The target is methionine--tRNA ligase.

Target sequence: MDYITIDEFSKVKLVVGKVIDVQDHPNADRLYILKVDLGNEVRQIVSGIKQWYKKEELLNKKIIIVYNLQPKNFRGVESQGMLLAAEDGNGNLSLLTVDRDIKEGSFVH

Starting nanobody (VHH) sequence, numbered sequentially along the chain: QLQLVESGGGLVQAGGSMRLSCAASRNVVTFLVGWHRQAPGKQRELVAKIQGSTTDYADSVKGRFTISRDNTKNTVYLQMNSLKVEDTAVYYCAAESAIMLTEYWGQGTQVTVSS

The two are predicted to dock like this:
């Protein structure tokens, strides 16, 4: 097992966001385009979670995002971060969220 | 981190059948896995895709090709029946992760359909 230092982990900036809009990706049938509110800004995030989550269950959900990823274009749509999820190796996928109410934009560490 | 290796290509007469295999170096059950093909002088096109239990096919191969998966072997198959000369191409396996959206490609396997 390769260990990392606390300084290495600290380079990854994680924040709480609230999903405020969910749209189908126009060029990829398995992708959503999410608008994620961080309090002071709204981020656009592309994610491949459509098989596991319907739009209505995502709306207003608090999720964890990687804040300092370089933006990347996916099939013509820019993504400004990445959500976090757990997978069990059996085809199940579950989004990470906060256990208690906390405002969007809160740091995760 | 994901390696894909295609096998099963070769020469076959028109009307014949052939099965391609895409062996993945890890479990890809949550990945979108697809077969693409590129004929000489043509653009690469999606032929079939599978994610979970959902499959989809290009119109040109519907009813003739079947994509399937064996998760115990980390292998995705393309069964090709009623082959036509126009099916001649290099066939590529590709996989895309659900969260990171990272794309992985195999090196391809040649399929040649003779009349």
């Amino acid at each position: 097992m390769d260990y990392i230092t606390i300084d290495e982990f600290s380079k990854v900036k994680l924040v709480v966001g609230k999903v405020i809009d969910v749209q189908d990706h126009p060029n990829a049938d398995r992708l959503y385009i999410l608008k994620v509110d961080l309090g002071n800004e709204v981020r656009q995030i592309v994610s491949g979670i459509k098989q596991w989550y319907k739009k209505e269950e995502l709306l207003n959900k608090k999720i964890i995002i990687v804040y300092n990823l370089q933006p990347k274009n996916f099939r013509g749509v820019e993504s400004q971060g990445m959500l976090l999820a757990a997978e069990d190796g059996n085809g199940n996928l579950s989004l990470l969220t906060v256990d208690r109410d906390i405002k969007e934009g809160s740091f995760v560490h | 981190q994901l390696q894909l290796v295609e096998s099963g290509g070769g020469l076959v007469q028109a009307g014949g059948s052939m099965r391609l295999s895409c062996a993945a170096s890890r479990n890809v059950v949550t990945f979108l896995v697809g077969w693409h093909r590129q004929a000489p002088g043509k653009q690469r096109e999606l032929v079939a895709k599978i994610q979970g239990s959902t499959t989809d096919y290009a119109d040109s191969v519907k009813g003739r090709f079947t994509i399937s998966r064996d998760n115990t072997k980390n292998t995705v198959y393309l069964q090709m029946n009623s082959l036509k000369v126009e099916d001649t191409a290099v066939y590529y396996c590709a996989a895309e992760s659900a969260i990171m959206l990272t794309e992985y490609w195999g090196q391809g396997t040649q399929v040649t359909v003779s009349s």

Every structure and every effect on binding described here comes from computation, with no experiment behind it.

## Variant 1: L101I

The substitution L101I, in the binder's CDR3, is predicted to be tolerated, with little change from the starting design. Leu101 rests against target Leu31, Val46 and Phe74. Isoleucine keeps these contacts and adds target Ser47, while binder Glu96 gains a salt bridge to target Arg75. This hydrophobic patch seems to accept either aliphatic shape. The starting design remains the reference.

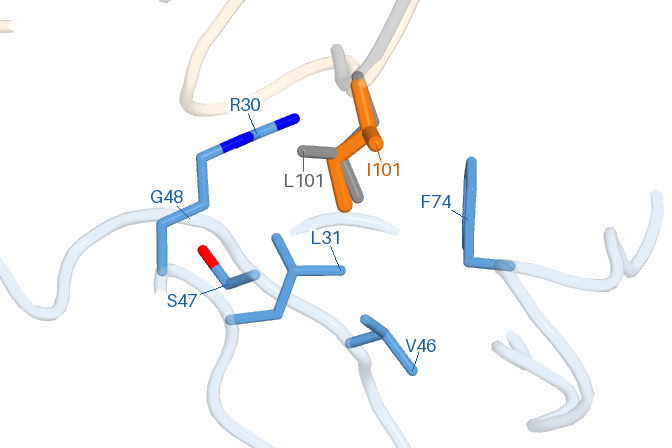
L101I, with the old side chain in gray, the new one in orange, and target residues including Leu31, Val46, Ser47 and Phe74 in blue. Here and below, any dashes link polar atoms that lie close in one sampled model; the discussion ignores those that don't recur across predictions.

## Variant 2: K49H

In CDR2, K49H leaves predicted binding about where it was. Lys49 forms a salt bridge with target Asp29, whereas the shorter, mostly neutral histidine finds no lasting partner. That ion pair probably contributes little on balance, as is common where water competes for the charges. Lys49 is kept.

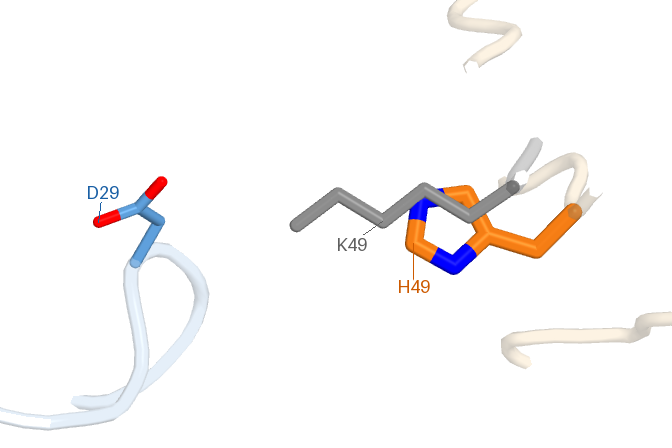
K49H beside target Asp29.

## Variant 3: A98Y

The CDR3 variant A98Y is a far poorer predicted binder. Ala98 lies against target Trp52 and makes a main-chain hydrogen bond with target Gly48. Tyrosine keeps the bond but leaves Trp52 for target Arg30, Leu31 and Gly48, and neighbouring binder Ile99 loses contact with target Met82. With the two backbones so close, a large ring probably cannot fit without disturbing how CDR3 sits. The reference is unchanged.

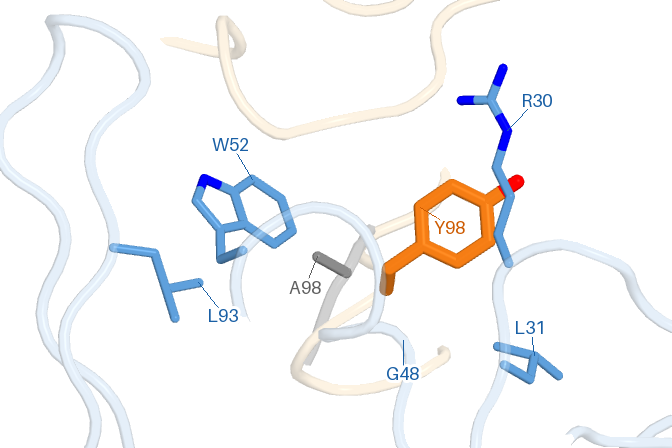
A98Y among target Arg30, Leu31, Gly48 and Trp52.

## Variant 4: T30Y

T30Y, in CDR1, is predicted to be advantageous. Thr30 touches target Trp52, Glu87 and Gly91 and hydrogen-bonds to Glu87. Tyrosine gives up that bond but extends the packing to target Gly89, Asn92 and Leu93. It also forms hydrogen bonds with target Asp88 and with the loop backbone at Asp88, Gly89, Gly91 and Asn92. In this background, the reach of a ring tipped with a hydroxyl plausibly explains the gain. This variant becomes the reference.

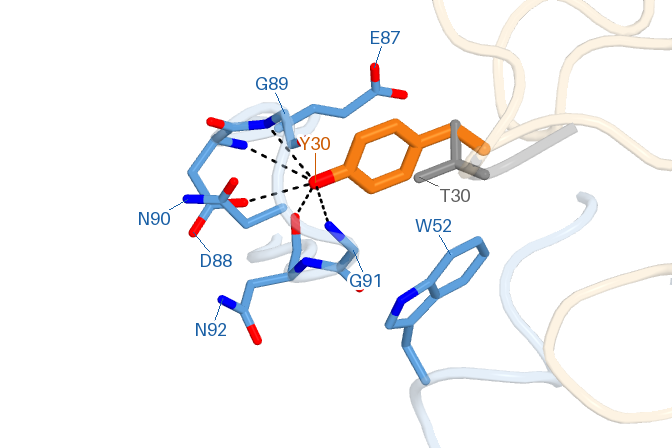
T30Y with target Trp52 and the stretch from Glu87 to Asn92.

## Variant 5: E96D

Shortening a CDR3 acid with E96D gives a poorer predicted binder. Glu96 forms a salt bridge with target Arg30, and aspartate both preserves it and lies against that arginine. The contacts therefore do not explain the loss, although the result suggests that the right charge alone is not enough here. The reference keeps Glu96.

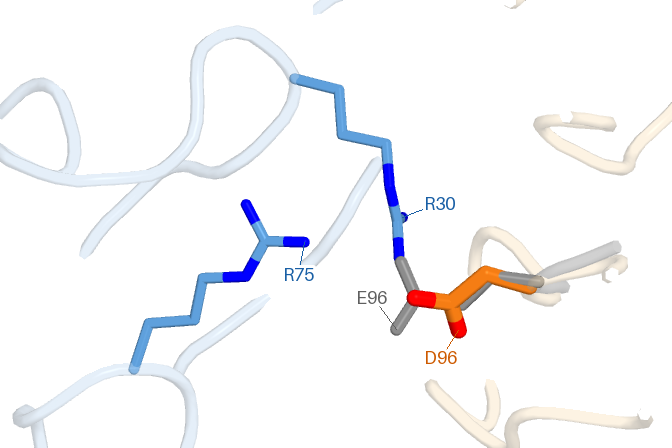
E96D near target Arg30 and Arg75.

## Variant 6: T54D and S97H

Combining T54D in CDR2 with S97H in CDR3 yields a better predicted binder. Neither Thr54 nor Ser97 has a consistent partner on the target. Asp54 now grazes target Arg30, His97 hydrogen-bonds to target Glu87, and binder Glu96 and Glu103 both gain salt bridges to target Arg75. An acid near an arginine and a donor near a carboxylate are both reasonable matches, but this variant cannot apportion the credit. Both substitutions enter the reference.

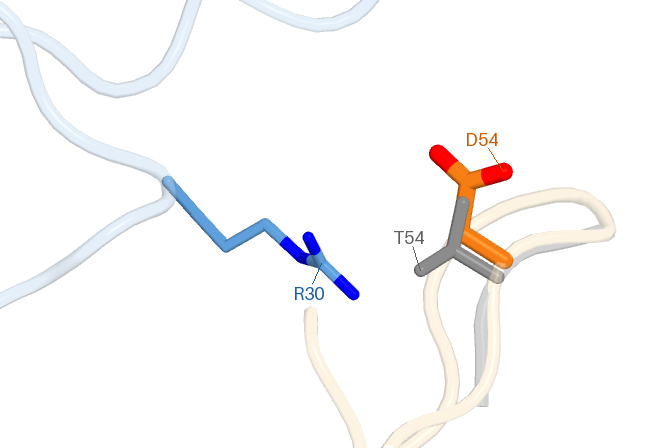
T54D next to target Arg30.

## Variant 7: G52L

The CDR2 substitution G52L is predicted to be advantageous. Gly52 makes only glancing contact with target Gln51, while leucine settles against target Trp52 and Gly91. The binder's own Gln51 now leans on target Gln51 and Trp52, and binder Tyr30 adds a hydrogen bond to the backbone of target Asn90. Covering the tryptophan with a nonpolar side chain is a likely source of the gain. Leu52 is carried forward in the new reference.

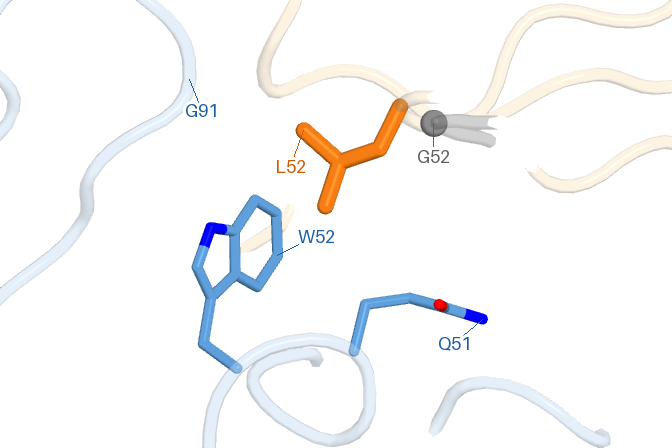
G52L with target Gln51, Trp52 and Gly91.

## Variant 8: Y30T

Restoring the original CDR1 residue with Y30T is predicted to be tolerated. Tyrosine's hydrogen bonds to the target loop from Asp88 to Asn92 disappear, as does the bond from binder Asn27 to the target Gly89 backbone. Threonine still touches target Trp52 and Gly91 and bonds to Glu87, and binder Leu101 regains target Leu31. Tyrosine's earlier advantage is no longer evident, perhaps because binder Leu52 now covers part of the same surface. With no improvement, the reference retains Tyr30.

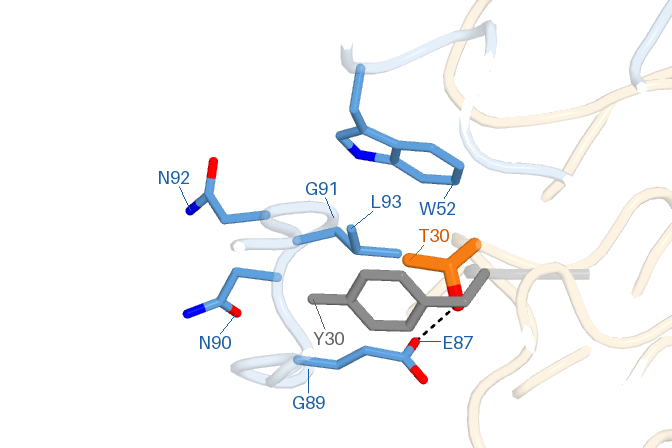
Y30T beside target Trp52, Glu87 and Gly89 through Leu93.

## Variant 9: Y30S

With Y30S, a still smaller residue at this CDR1 position, predicted binding is again essentially unchanged. Serine replaces tyrosine's broad loop contacts with a hydrogen bond to target Glu87 while staying against target Trp52. Binder Asn27 loses its bond to target Gly89, and binder Gln51 leaves Trp52. In possible compensation, binder Val29 and Leu101 pick up target Asn90 and Leu31, respectively. A small hydroxyl side chain appears sufficient in this background. The reference stands.

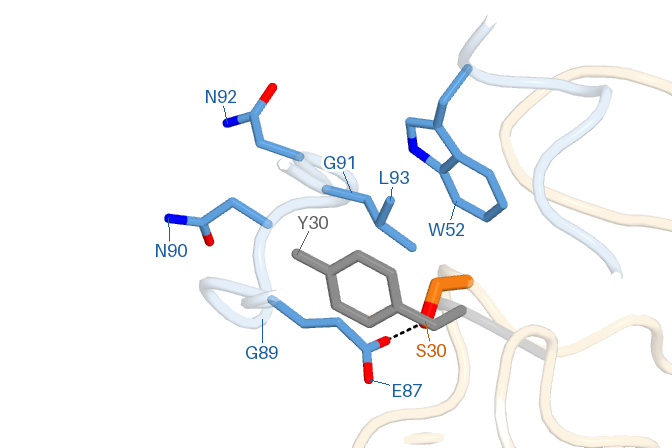
Y30S with target Trp52, Glu87 and the loop around Gly91.

## Variant 10: Q51R and L52Y

The adjacent CDR2 substitutions Q51R and L52Y are together predicted to be severely damaging. Binder Gln51 hydrogen-bonds to target Arg30 and rests on target Gln51 and Trp52. Arginine bonds to target Gln51 instead, leaves Trp52 and lies against the like-charged Arg30. Binder Tyr52 loses leucine's contacts with target Trp52 and Gly91 and only brushes target Gln51.

Hydrogen bonds from binder Tyr30 to target Asn90 and from binder Asp54 to target Gln51 also go. Charge repulsion and lost tryptophan packing may both contribute, even though binder Lys49 is no longer close to Arg30. Neither substitution is kept.

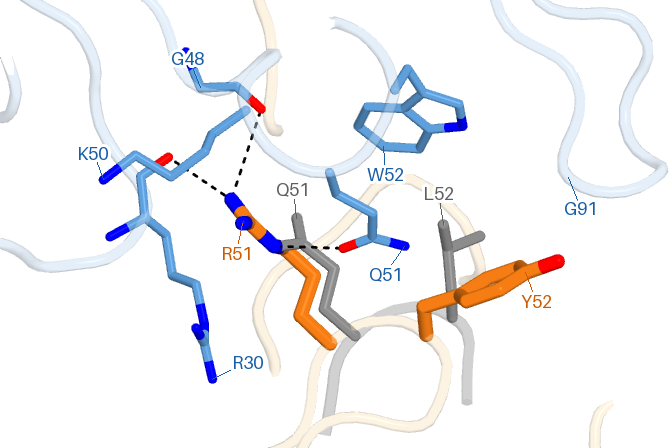
Q51R and L52Y among target Arg30, Gln51, Trp52 and Gly91.

## Variant 11: L52F and I99Q

A variant carrying L52F in CDR2 and I99Q in CDR3 is a much poorer predicted binder. Phe52 keeps leucine's contact with target Gly91 but trades Trp52 for Asn90. Ile99 sits on a nonpolar strand surface made of target Met82, Leu83, Ala85 and Leu93; glutamine retains only Leu83, hydrogen-bonding to its backbone. Binder Asn27, Val29 and Tyr30 also lose contacts, though Leu101 gains a backbone hydrogen bond with target Lys72. A polar amide probably suits this surface badly, but its effect cannot be separated from that of Phe52. The reference is unchanged.

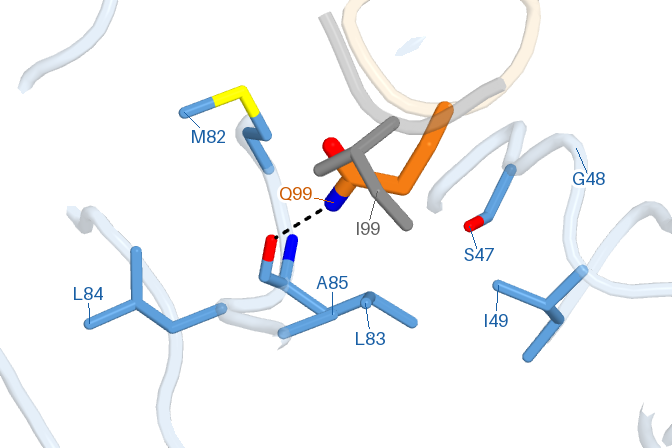
I99Q with target residues including Met82, Leu83 and Ala85.

## Variant 12: I99V

Trimming the same CDR3 residue with I99V is predicted to be tolerated. Valine keeps target Met82 but lacks isoleucine's contacts with Leu83, Ala85 and Leu93. Full coverage of this patch thus seems unnecessary, at least when the side chain remains branched and nonpolar. Ile99 stays in the reference.

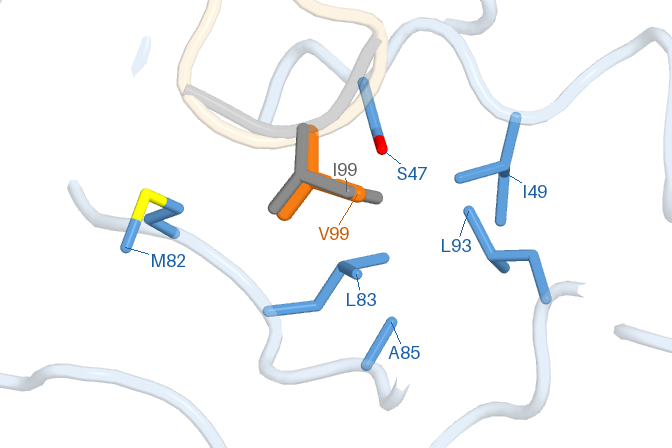
I99V against target Met82, Leu83, Ala85 and Leu93.

## Variant 13: H97S

The CDR3 reversion H97S is neither a better nor a poorer predicted binder. Histidine's hydrogen bond to target Glu87 is lost and serine makes no persistent contact, while binder Leu101 recovers target Leu31. His97 therefore looks dispensable in the current design, although it arrived as part of a favorable pair. It remains in the reference.

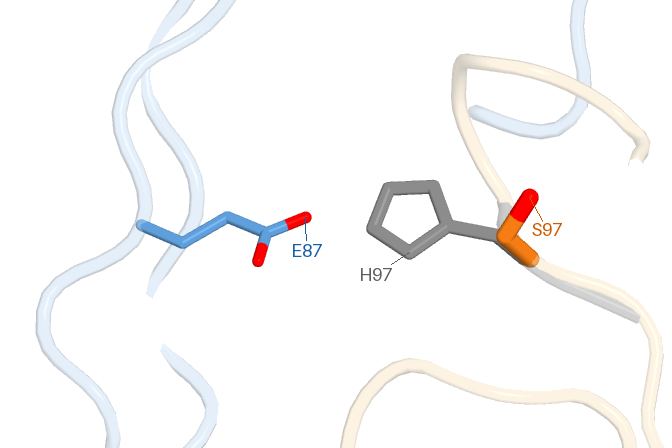
H97S near target Glu87.

## Variant 14: Y30T and D54T

Reverting CDR1 and CDR2 positions together, with Y30T and D54T, is predicted to be tolerated. Thr30 behaves as in variant 8, exchanging the loop hydrogen bonds for a bond to target Glu87. In the reference, Asp54 forms a salt bridge with target Arg30 and a hydrogen bond with target Gln51, and threonine keeps only the latter. Since Y30T alone is also neutral, the salt bridge appears to add little. Neither this result nor H97S singles out the source of the gain in variant 6. The reference stands.

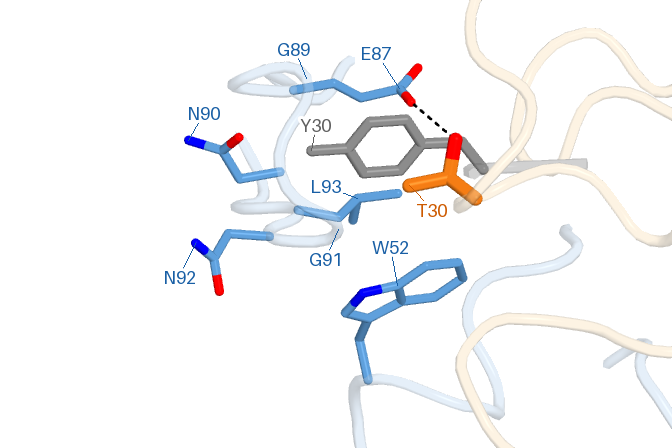
Y30T alongside target Trp52, Glu87, Gly91 and their neighbours.

## Variant 15: L52Y

On its own, the CDR2 substitution L52Y is predicted to be damaging. Tyrosine keeps leucine's contact with target Gly91 but loses Trp52. Binder Gln51 and Tyr30 lose hydrogen bonds to target Arg30 and Asn90, respectively, while binder Asp54 gains packing against Arg30. Like phenylalanine, tyrosine fails to engage the tryptophan, suggesting that a rigid ring fits here less well than leucine. The loss is smaller than in variant 10, which implies that Q51R adds harm in that pairing. Leu52 is retained.

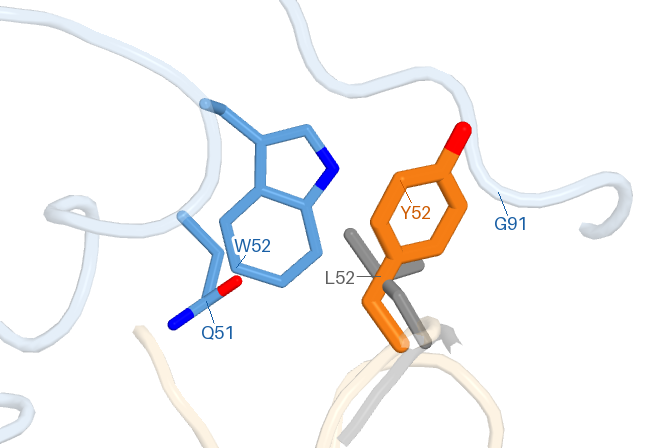
L52Y with target Gln51, Trp52 and Gly91.

## Variant 16: L101P

Placing proline in CDR3 with L101P makes a far poorer predicted binder. Leu101 contacts target Val46 and Phe74; proline keeps Phe74 but swaps Val46 for Leu31, and binder Met100 also comes to touch Phe74. In CDR1, Asn27, Val29 and Tyr30 lose contacts with target Gly89, Gly91 and Asn90, respectively. Proline restricts the backbone and removes its amide hydrogen, so it may reshape CDR3 and shift the binder's seating. The substitution is not kept.

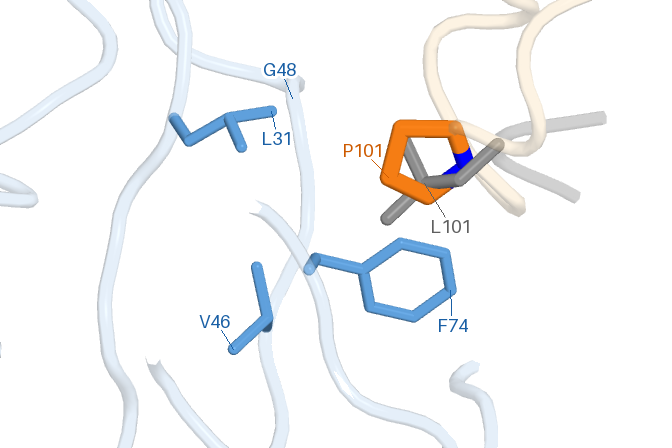
L101P with target Leu31, Val46, Gly48 and Phe74.

## The resulting design

The best design overall is variant 7, which carries T30Y, G52L, T54D and S97H. It is a far better predicted binder than the starting nanobody, and its interface is modelled with confidence.

Final sequence: QLQLVESGGGLVQAGGSMRLSCAASRNVVYFLVGWHRQAPGKQRELVAKIQLSDTDYADSVKGRFTISRDNTKNTVYLQMNSLKVEDTAVYYCAAEHAIMLTEYWGQGTQVTVSS

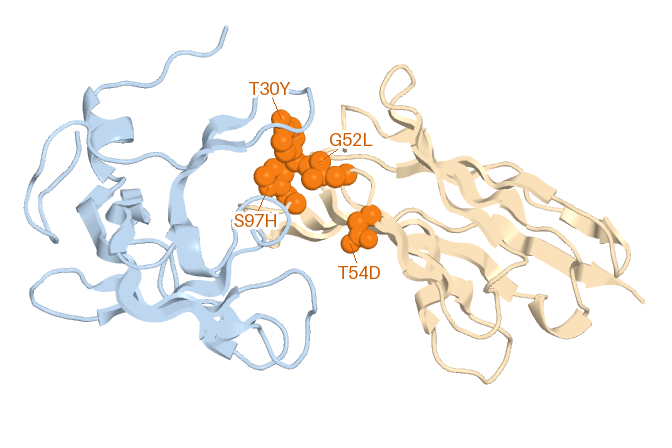
The whole final complex, with the target in pale blue, the binder in pale orange and the side chains that differ from the start as orange spheres.

The predictions favor a CDR3 that lies close to the target and presents aliphatic side chains to its strands. That means a small Ala98 bonded to the target Gly48 backbone, isoleucine or valine at 99 against target Met82, and leucine or isoleucine at 101 against target Val46 and Phe74. In CDR2, they favor Leu52 on target Trp52 and Gly91, with glutamine beside it at binder position 51. Tyrosine at binder position 30 helps in the starting background, but threonine or serine does about as well once the other substitutions are present.

Among the polar positions, glutamate is preferred to aspartate at 96, whereas the salt bridges of binder Lys49 and Asp54 and the hydrogen bond of His97 can each be given up at little predicted cost. The predictions argue against a bulky ring at 98, proline at 101 and tyrosine at 52. Arginine at 51, phenylalanine at 52 and glutamine at 99 are also suspect, though each appears only in a double substitution.